The surface that this nanobody covers, on a bacterial cyclophilin-like domain-containing protein, consists of the end of a helix, the strand that follows it, and a neighbouring strand and loop. All structures and binding effects described here come from computation, not measurement.

Target: MIKDMQIDGTVLDVEWENNNTVKELKEELKQGEVTIQLSKYSDFEQVGELGKTYSSSDKRITAEAGDIMLYSGNKIVVFYGANTWEYTRIGKIKNLSKEEIKRLLSNSDVVLKIKME

Starting binder: QVQLQESGGGTVQPGGSLKLSCSAAPESGITIKAMGWFRQAPGQEREFVAGIRFSAVWTYYADSVKGRFTISRDNAMNAVYLQMNSVKAEDTAVYYCAAPTENGKILRAESYNYWGQGTQVTVSS

Co-folded model of the target and the binder:
């Protein structure tokens, strides 16, 4: 099991998308690791800055709880509800139920850590 | 237009710990978005040690120091730290902090436009 992501110490098993965004992110993660302060936005997402702009192929997508998206080329979004907007997929949380995801993400702003192991 | 000052160098035994600090004093209107630590042993080129970006906190380490050194910063003070644990004889060098003018490749010395004067770290048994 690859443990590339944590939110507030909870380890996430993420199924990564196969696209240029994820390829670029993985190349940076070979050299470093990132900690991102996320902020709740509306009742369905946590959003934070990635610190650089990645290649994107935005499409109109209905995101659901557990989806991880790139927004506007430079923001990472982790969903605990649904929204339809222009996103590029990054991945999907596989080891938590939608109820567990909502408990993790809906109460307070969280800290996302991403690293390769 | 960015003044950098290292401190905290000295002599340390193998296996010991040392903490380096770098304070930055940018001129008005200049925002520092990243900083790095480099080191240079006599007769060697400067080599990357660790780097940190400020917006999303990306941290980077040379393979030779991963798991032993930790880079961190104080958001309020434009200060960056290098915690050196489990030091080895090959860590003996002059340590420089540095800052780029623009986003660049953090591992590459060529991306850095401002450099401190350096602080000596000596690991001796």

Residues are numbered sequentially along each chain, not by an antibody scheme. The binder relies mostly on CDR2. Its V57 and T59 form backbone hydrogen bonds with target T35 and E33, while A56 rests on target L50. Binder W58 lies against target L25, E28, L29 and G32 to V34, and hydrogen-bonds to the L50 backbone. Binder Y60 covers target E28, Q31 and G32 and hydrogen-bonds to E28. From CDR3, L107 leans on target Q31.

Each mutant is built on, and compared with, the best design so far, called the template.

With S to V at position 55, binding is predicted to improve. In CDR2, serine only grazes target E49 and G51, whereas valine settles against G51. Glycine leaves its backbone exposed, which probably suits a small nonpolar neighbour. Although binder W58 loses its hydrogen bond to target L50, this mutant becomes the template.

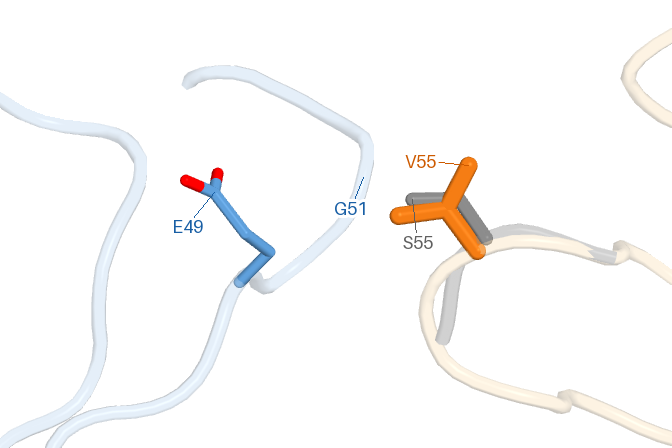
S to V at position 55 near target E49 and G51, with the old side chain gray, the new one orange and target residues blue. Each close-up shows one of several predicted models, with close polar atoms joined by dashes; the text follows the consensus of the predictions, so the two can differ.

With W to M at position 58 in place, predicted binding falls sharply. Tryptophan spans the target's helix and strand, and the mutant has no reliably modelled position. Methionine is hydrophobic too, but probably too slender and flexible to replace a broad ring.

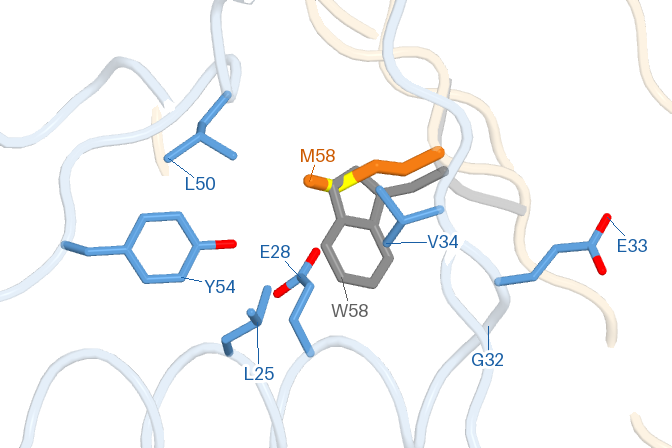
W to M at position 58, near target L25, E28, V34 and L50.

In terms of binding the target, W to V at position 58 with Y to Q at position 60 makes the binder, by prediction, far inferior to the template. Both rings over the target's helix end are removed, and no dependable complex emerges. Lost packing is the likely cause, though the two substitutions cannot be separated.

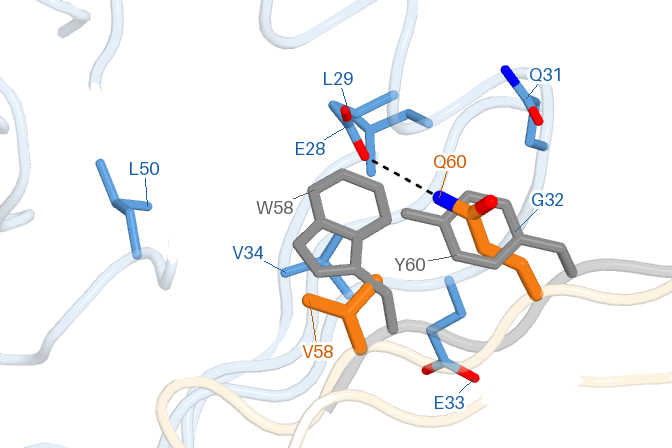
W to V at position 58 and Y to Q at position 60, near target E28, L29, Q31 and V34.

With W to H at position 58 and L to Y at position 107, modelled binding weakens greatly. The binder's placement is again uncertain. Histidine is smaller and more polar than tryptophan, and tyrosine may fit poorly where leucine meets target Q31. The template keeps W58 and L107.

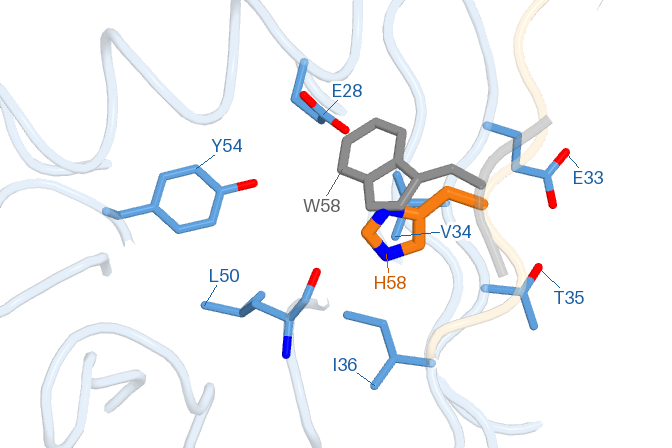
W to H at position 58, near target E28, V34, I36 and L50.

With T to L at position 59 and Y to F at position 60 in place, predicted binding rises. Leucine retains the backbone bond to target E33. Phenylalanine gives up the hydrogen bond to target E28 but covers the same residues as tyrosine. Binder Y61, in the framework, gains a backbone bond to target Q31, which may outweigh a new, close approach between the positive charges of binder R53 and target K52. Both substitutions enter the template.

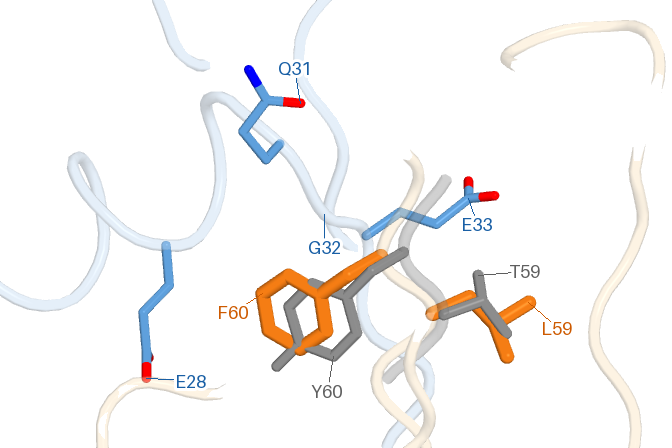
T to L at position 59 and Y to F at position 60, near target E28, Q31, G32 and E33.

In terms of binding the target, V to Y at position 55 with N to Q at position 103 is expected to make the binder inferior to the template. Tyrosine merely brushes target E49 and G51, losing valine's snug fit, and binder W58 stops packing on target G32. In CDR3, position 103 shifts its faint contact from target G51 and K52 to K52 and T53. The looser CDR2 packing may explain the loss.

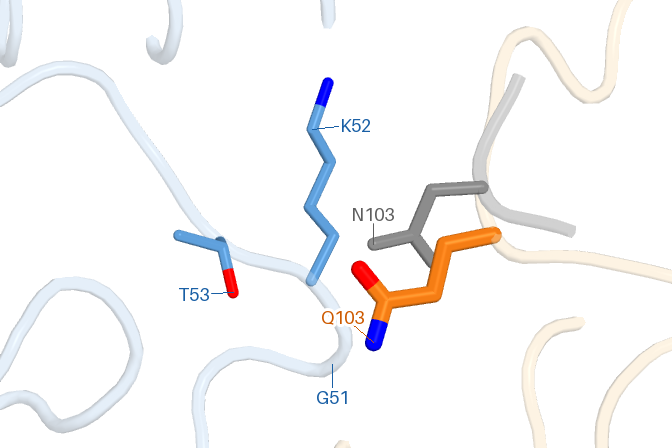
N to Q at position 103, near target G51, K52 and T53.

With V to Y at position 55 and N to Y at position 103, binding is predicted to weaken greatly. Binder Y55 only skims target L50 and G51, W58 again leaves target G32, and Y103 finds no lasting contact. Only position 103 differs from the previous mutant, so tyrosine seems to suit it less than glutamine here.

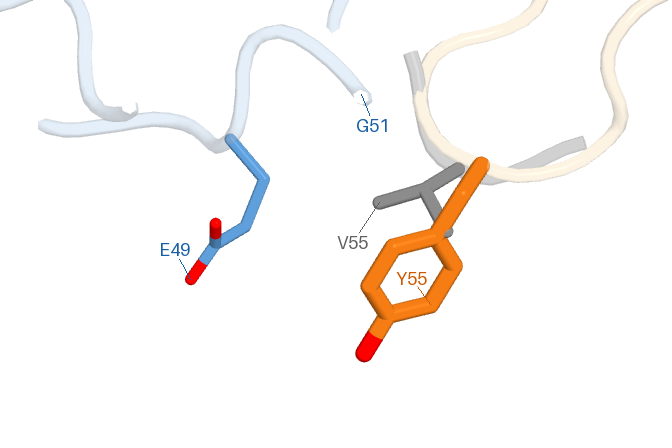
V to Y at position 55, near target E49 and G51.

With A to E at position 56 and N to D at position 103 in place, computed binding falls steeply. No trustworthy arrangement is found, so any reason is an inference. Glutamate puts length and charge where alanine meets the nonpolar target L50, and both new acids might be repelled by target E49.

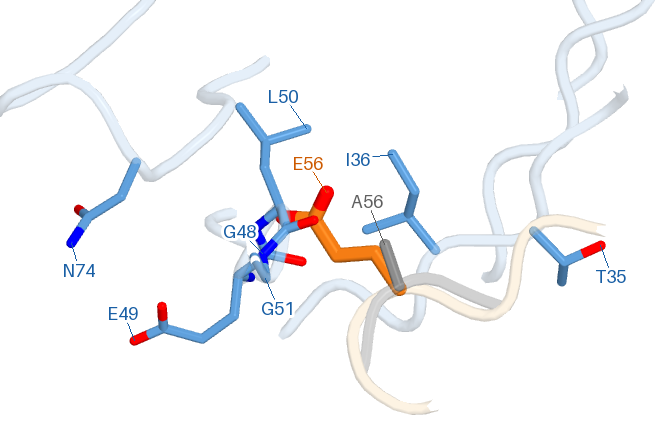
A to E at position 56, laid onto the template's pose, near target I36, E49 and L50.

In terms of binding the target, L to P at position 59 with N to K at position 103 is predicted to make the binder far inferior to the template. The complex cannot be modelled with confidence. Proline lacks a backbone NH and probably disrupts pairing with target E33, while lysine brings positive charge near target K52. Either could be responsible.

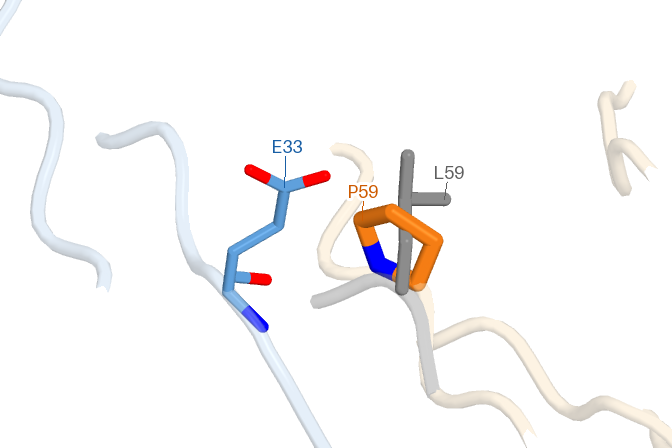
L to P at position 59, laid onto the template's pose, beside target E33.

With N to D at position 113, modelled binding holds steady. Neither side chain at this CDR3 position makes a persistent contact with the target, so the added charge has little to act on. The template keeps N113.

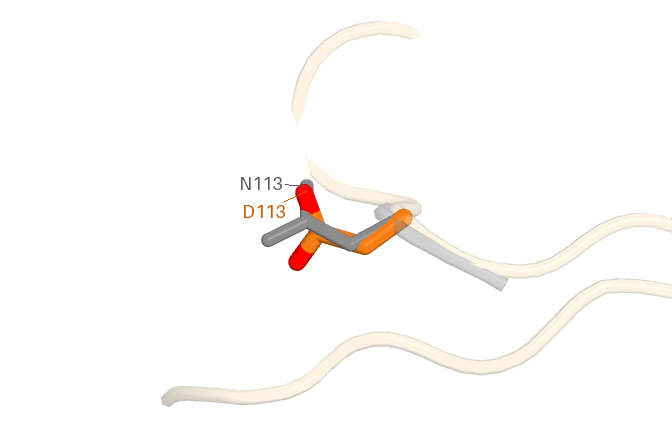
N to D at position 113, with no target residue close enough to be drawn.

With R to I at position 53 and L to V at position 59 in place, predicted binding falls sharply. In the template, binder R53 of CDR2 forms a salt bridge with target E28, and isoleucine makes no stable contact at all. Valine keeps the backbone bond to target E33 and even packs against it. The missing salt bridge is therefore the likelier cause, despite relief of the repulsion from target K52.

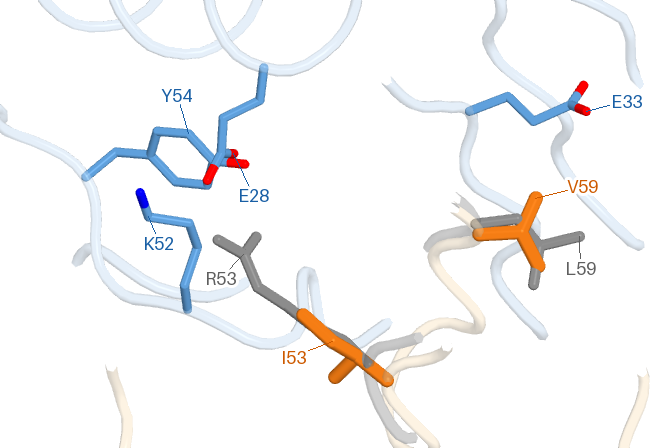
R to I at position 53 and L to V at position 59, near target E28, E33 and K52.

In terms of binding the target, N to L at position 103 with I to V at position 106 is expected to make the binder superior to the template. Leucine, like asparagine, only grazes target G51 and K52, and CDR3 position 106 stays clear of the target. The contacts do not explain the gain, and neither substitution can be credited alone. Both are carried forward.

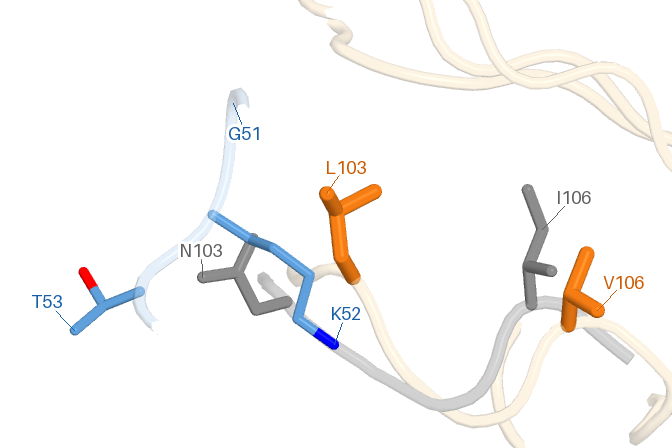
N to L at position 103 and I to V at position 106, with target G51, K52 and T53.

With V to T at position 57 and L to I at position 103, binding is predicted to hold steady. Threonine has nearly valine's shape and preserves the backbone bond to target T35. Isoleucine sits more closely against target K52, but the pair brings no net benefit, and the template stands.

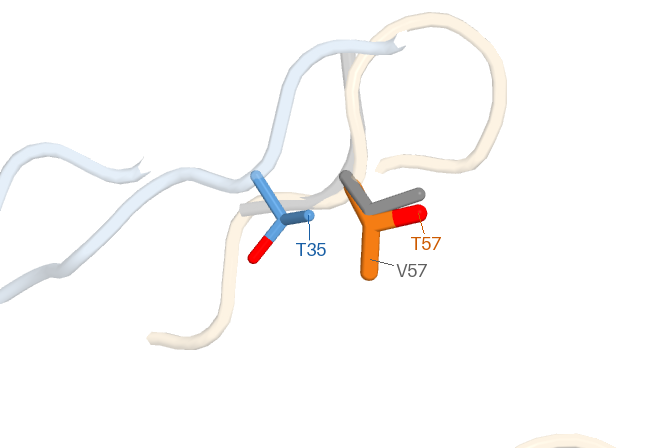
V to T at position 57, beside target T35.

With A to W at position 56 and V to Q at position 57 in place, computed binding drops a long way. The binder has no convincing placement. Tryptophan probably cannot fit where alanine meets target L50, and glutamine may favor the strand shape that pairs with target T35 less than valine does.

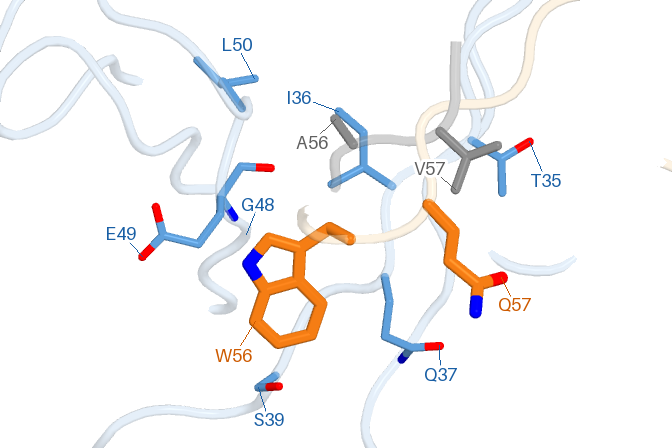
A to W at position 56 and V to Q at position 57, near target T35, I36 and L50.

In terms of binding the target, F to Y at position 60 makes the binder, as modelled, far inferior to the template. The ring still covers target Q31 and G32, but leaves E28 without regaining the earlier hydrogen bond. Binder Y61 loses its backbone bond to target Q31, although W58 picks up target L25. This single substitution isolates the hydroxyl, which apparently changes how the binder sits on the helix end.

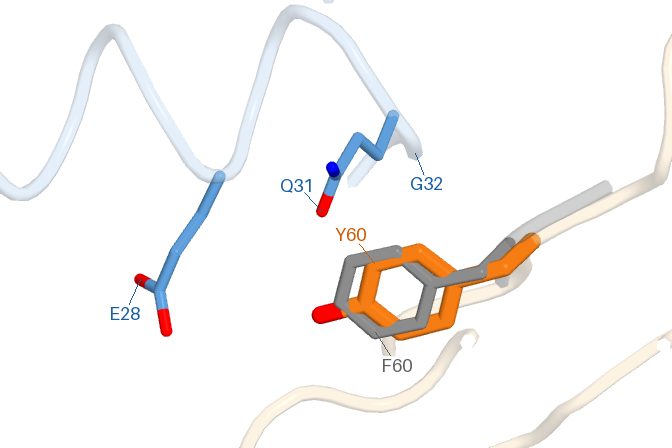
F to Y at position 60, near target E28, Q31 and G32.

With A to F at position 56 and L to A at position 59, predicted binding weakens greatly. No reliable complex is obtained. Alanine could still bond to target E33 through its backbone, so crowding at target L50 is the likelier problem. That fits the other large residues at position 56, though none is tested alone.

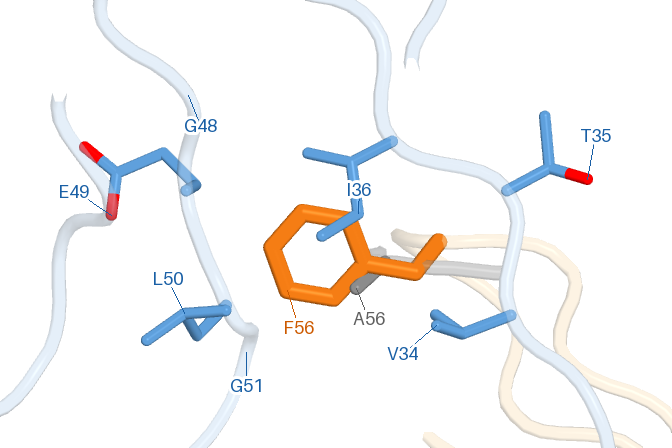
A to F at position 56, laid near target V34, I36, E49 and L50.

With L to Q at position 103 in place, modelled binding falls. Glutamine packs on target K52, which leucine hardly reaches, so closer contact is not enough. A nonpolar side chain may suit the lysine's hydrocarbon stem better, but the contacts leave this open.

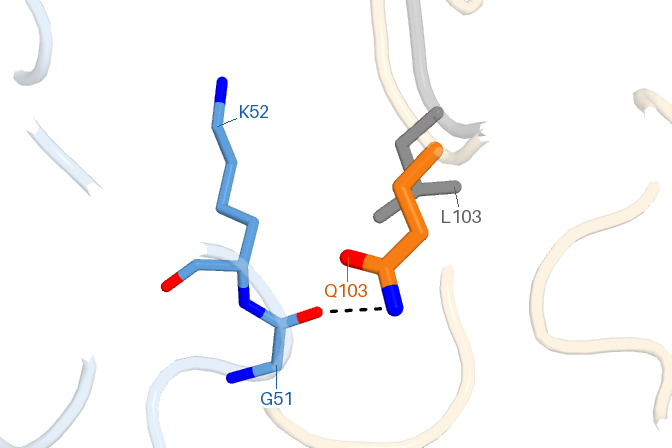
L to Q at position 103, near target G51 and K52.

In terms of binding the target, L to T at position 59 is predicted to leave the binder on par with the template, which keeps leucine. Both residues make the same backbone bond to target E33. This suggests that the earlier joint gain at positions 59 and 60 comes mainly from phenylalanine.

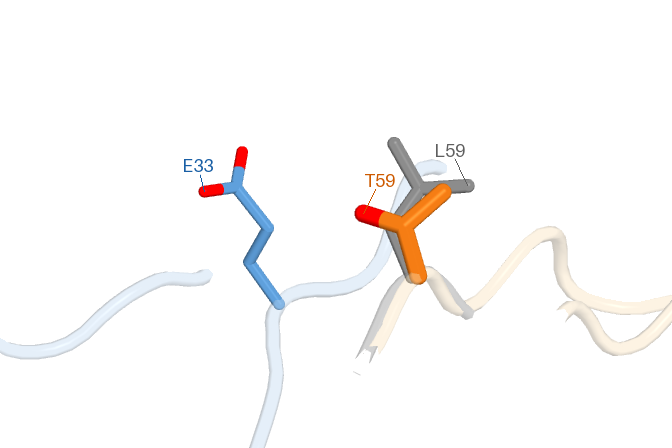
L to T at position 59, beside target E33.

The best design carries V55, L59, F60, L103 and V106, and is predicted, with a confidently modelled interface, to bind far better than the starting binder.

Final binder: QVQLQESGGGTVQPGGSLKLSCSAAPESGITIKAMGWFRQAPGQEREFVAGIRFVAVWLFYADSVKGRFTISRDNAMNAVYLQMNSVKAEDTAVYYCAAPTELGKVLRAESYNYWGQGTQVTVSS

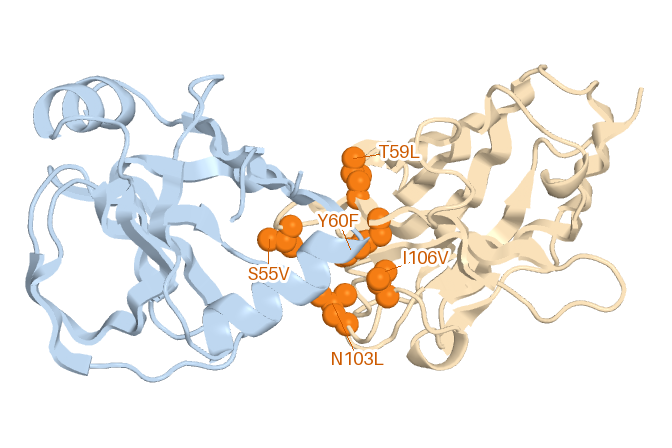
The whole final complex, with the target pale blue, the binder pale orange and side chains that differ from the start as orange spheres.

For this target, the predictions favor a binder whose backbone pairs with target T35, E33 and Q31 through positions 57, 59 and 61. Valine or threonine appears acceptable at 57, and leucine or threonine at 59. Over the target's helix end they favor tryptophan at 58 and phenylalanine at 60, with arginine at 53 reaching target E28 and leucine retained at 107 against Q31. The target's L50 to K52 loop seems to prefer compact nonpolar partners: alanine at binder position 56, valine at 55, and leucine or isoleucine at 103.

The predictions argue most directly against replacing binder W58, adding a hydroxyl at 60 or exchanging leucine for glutamine at 103. On the weaker evidence of paired substitutions, they also disfavor bulk at 55 or 56, proline at 59, charge at 56 or 103, and loss of the binder's R53 salt bridge.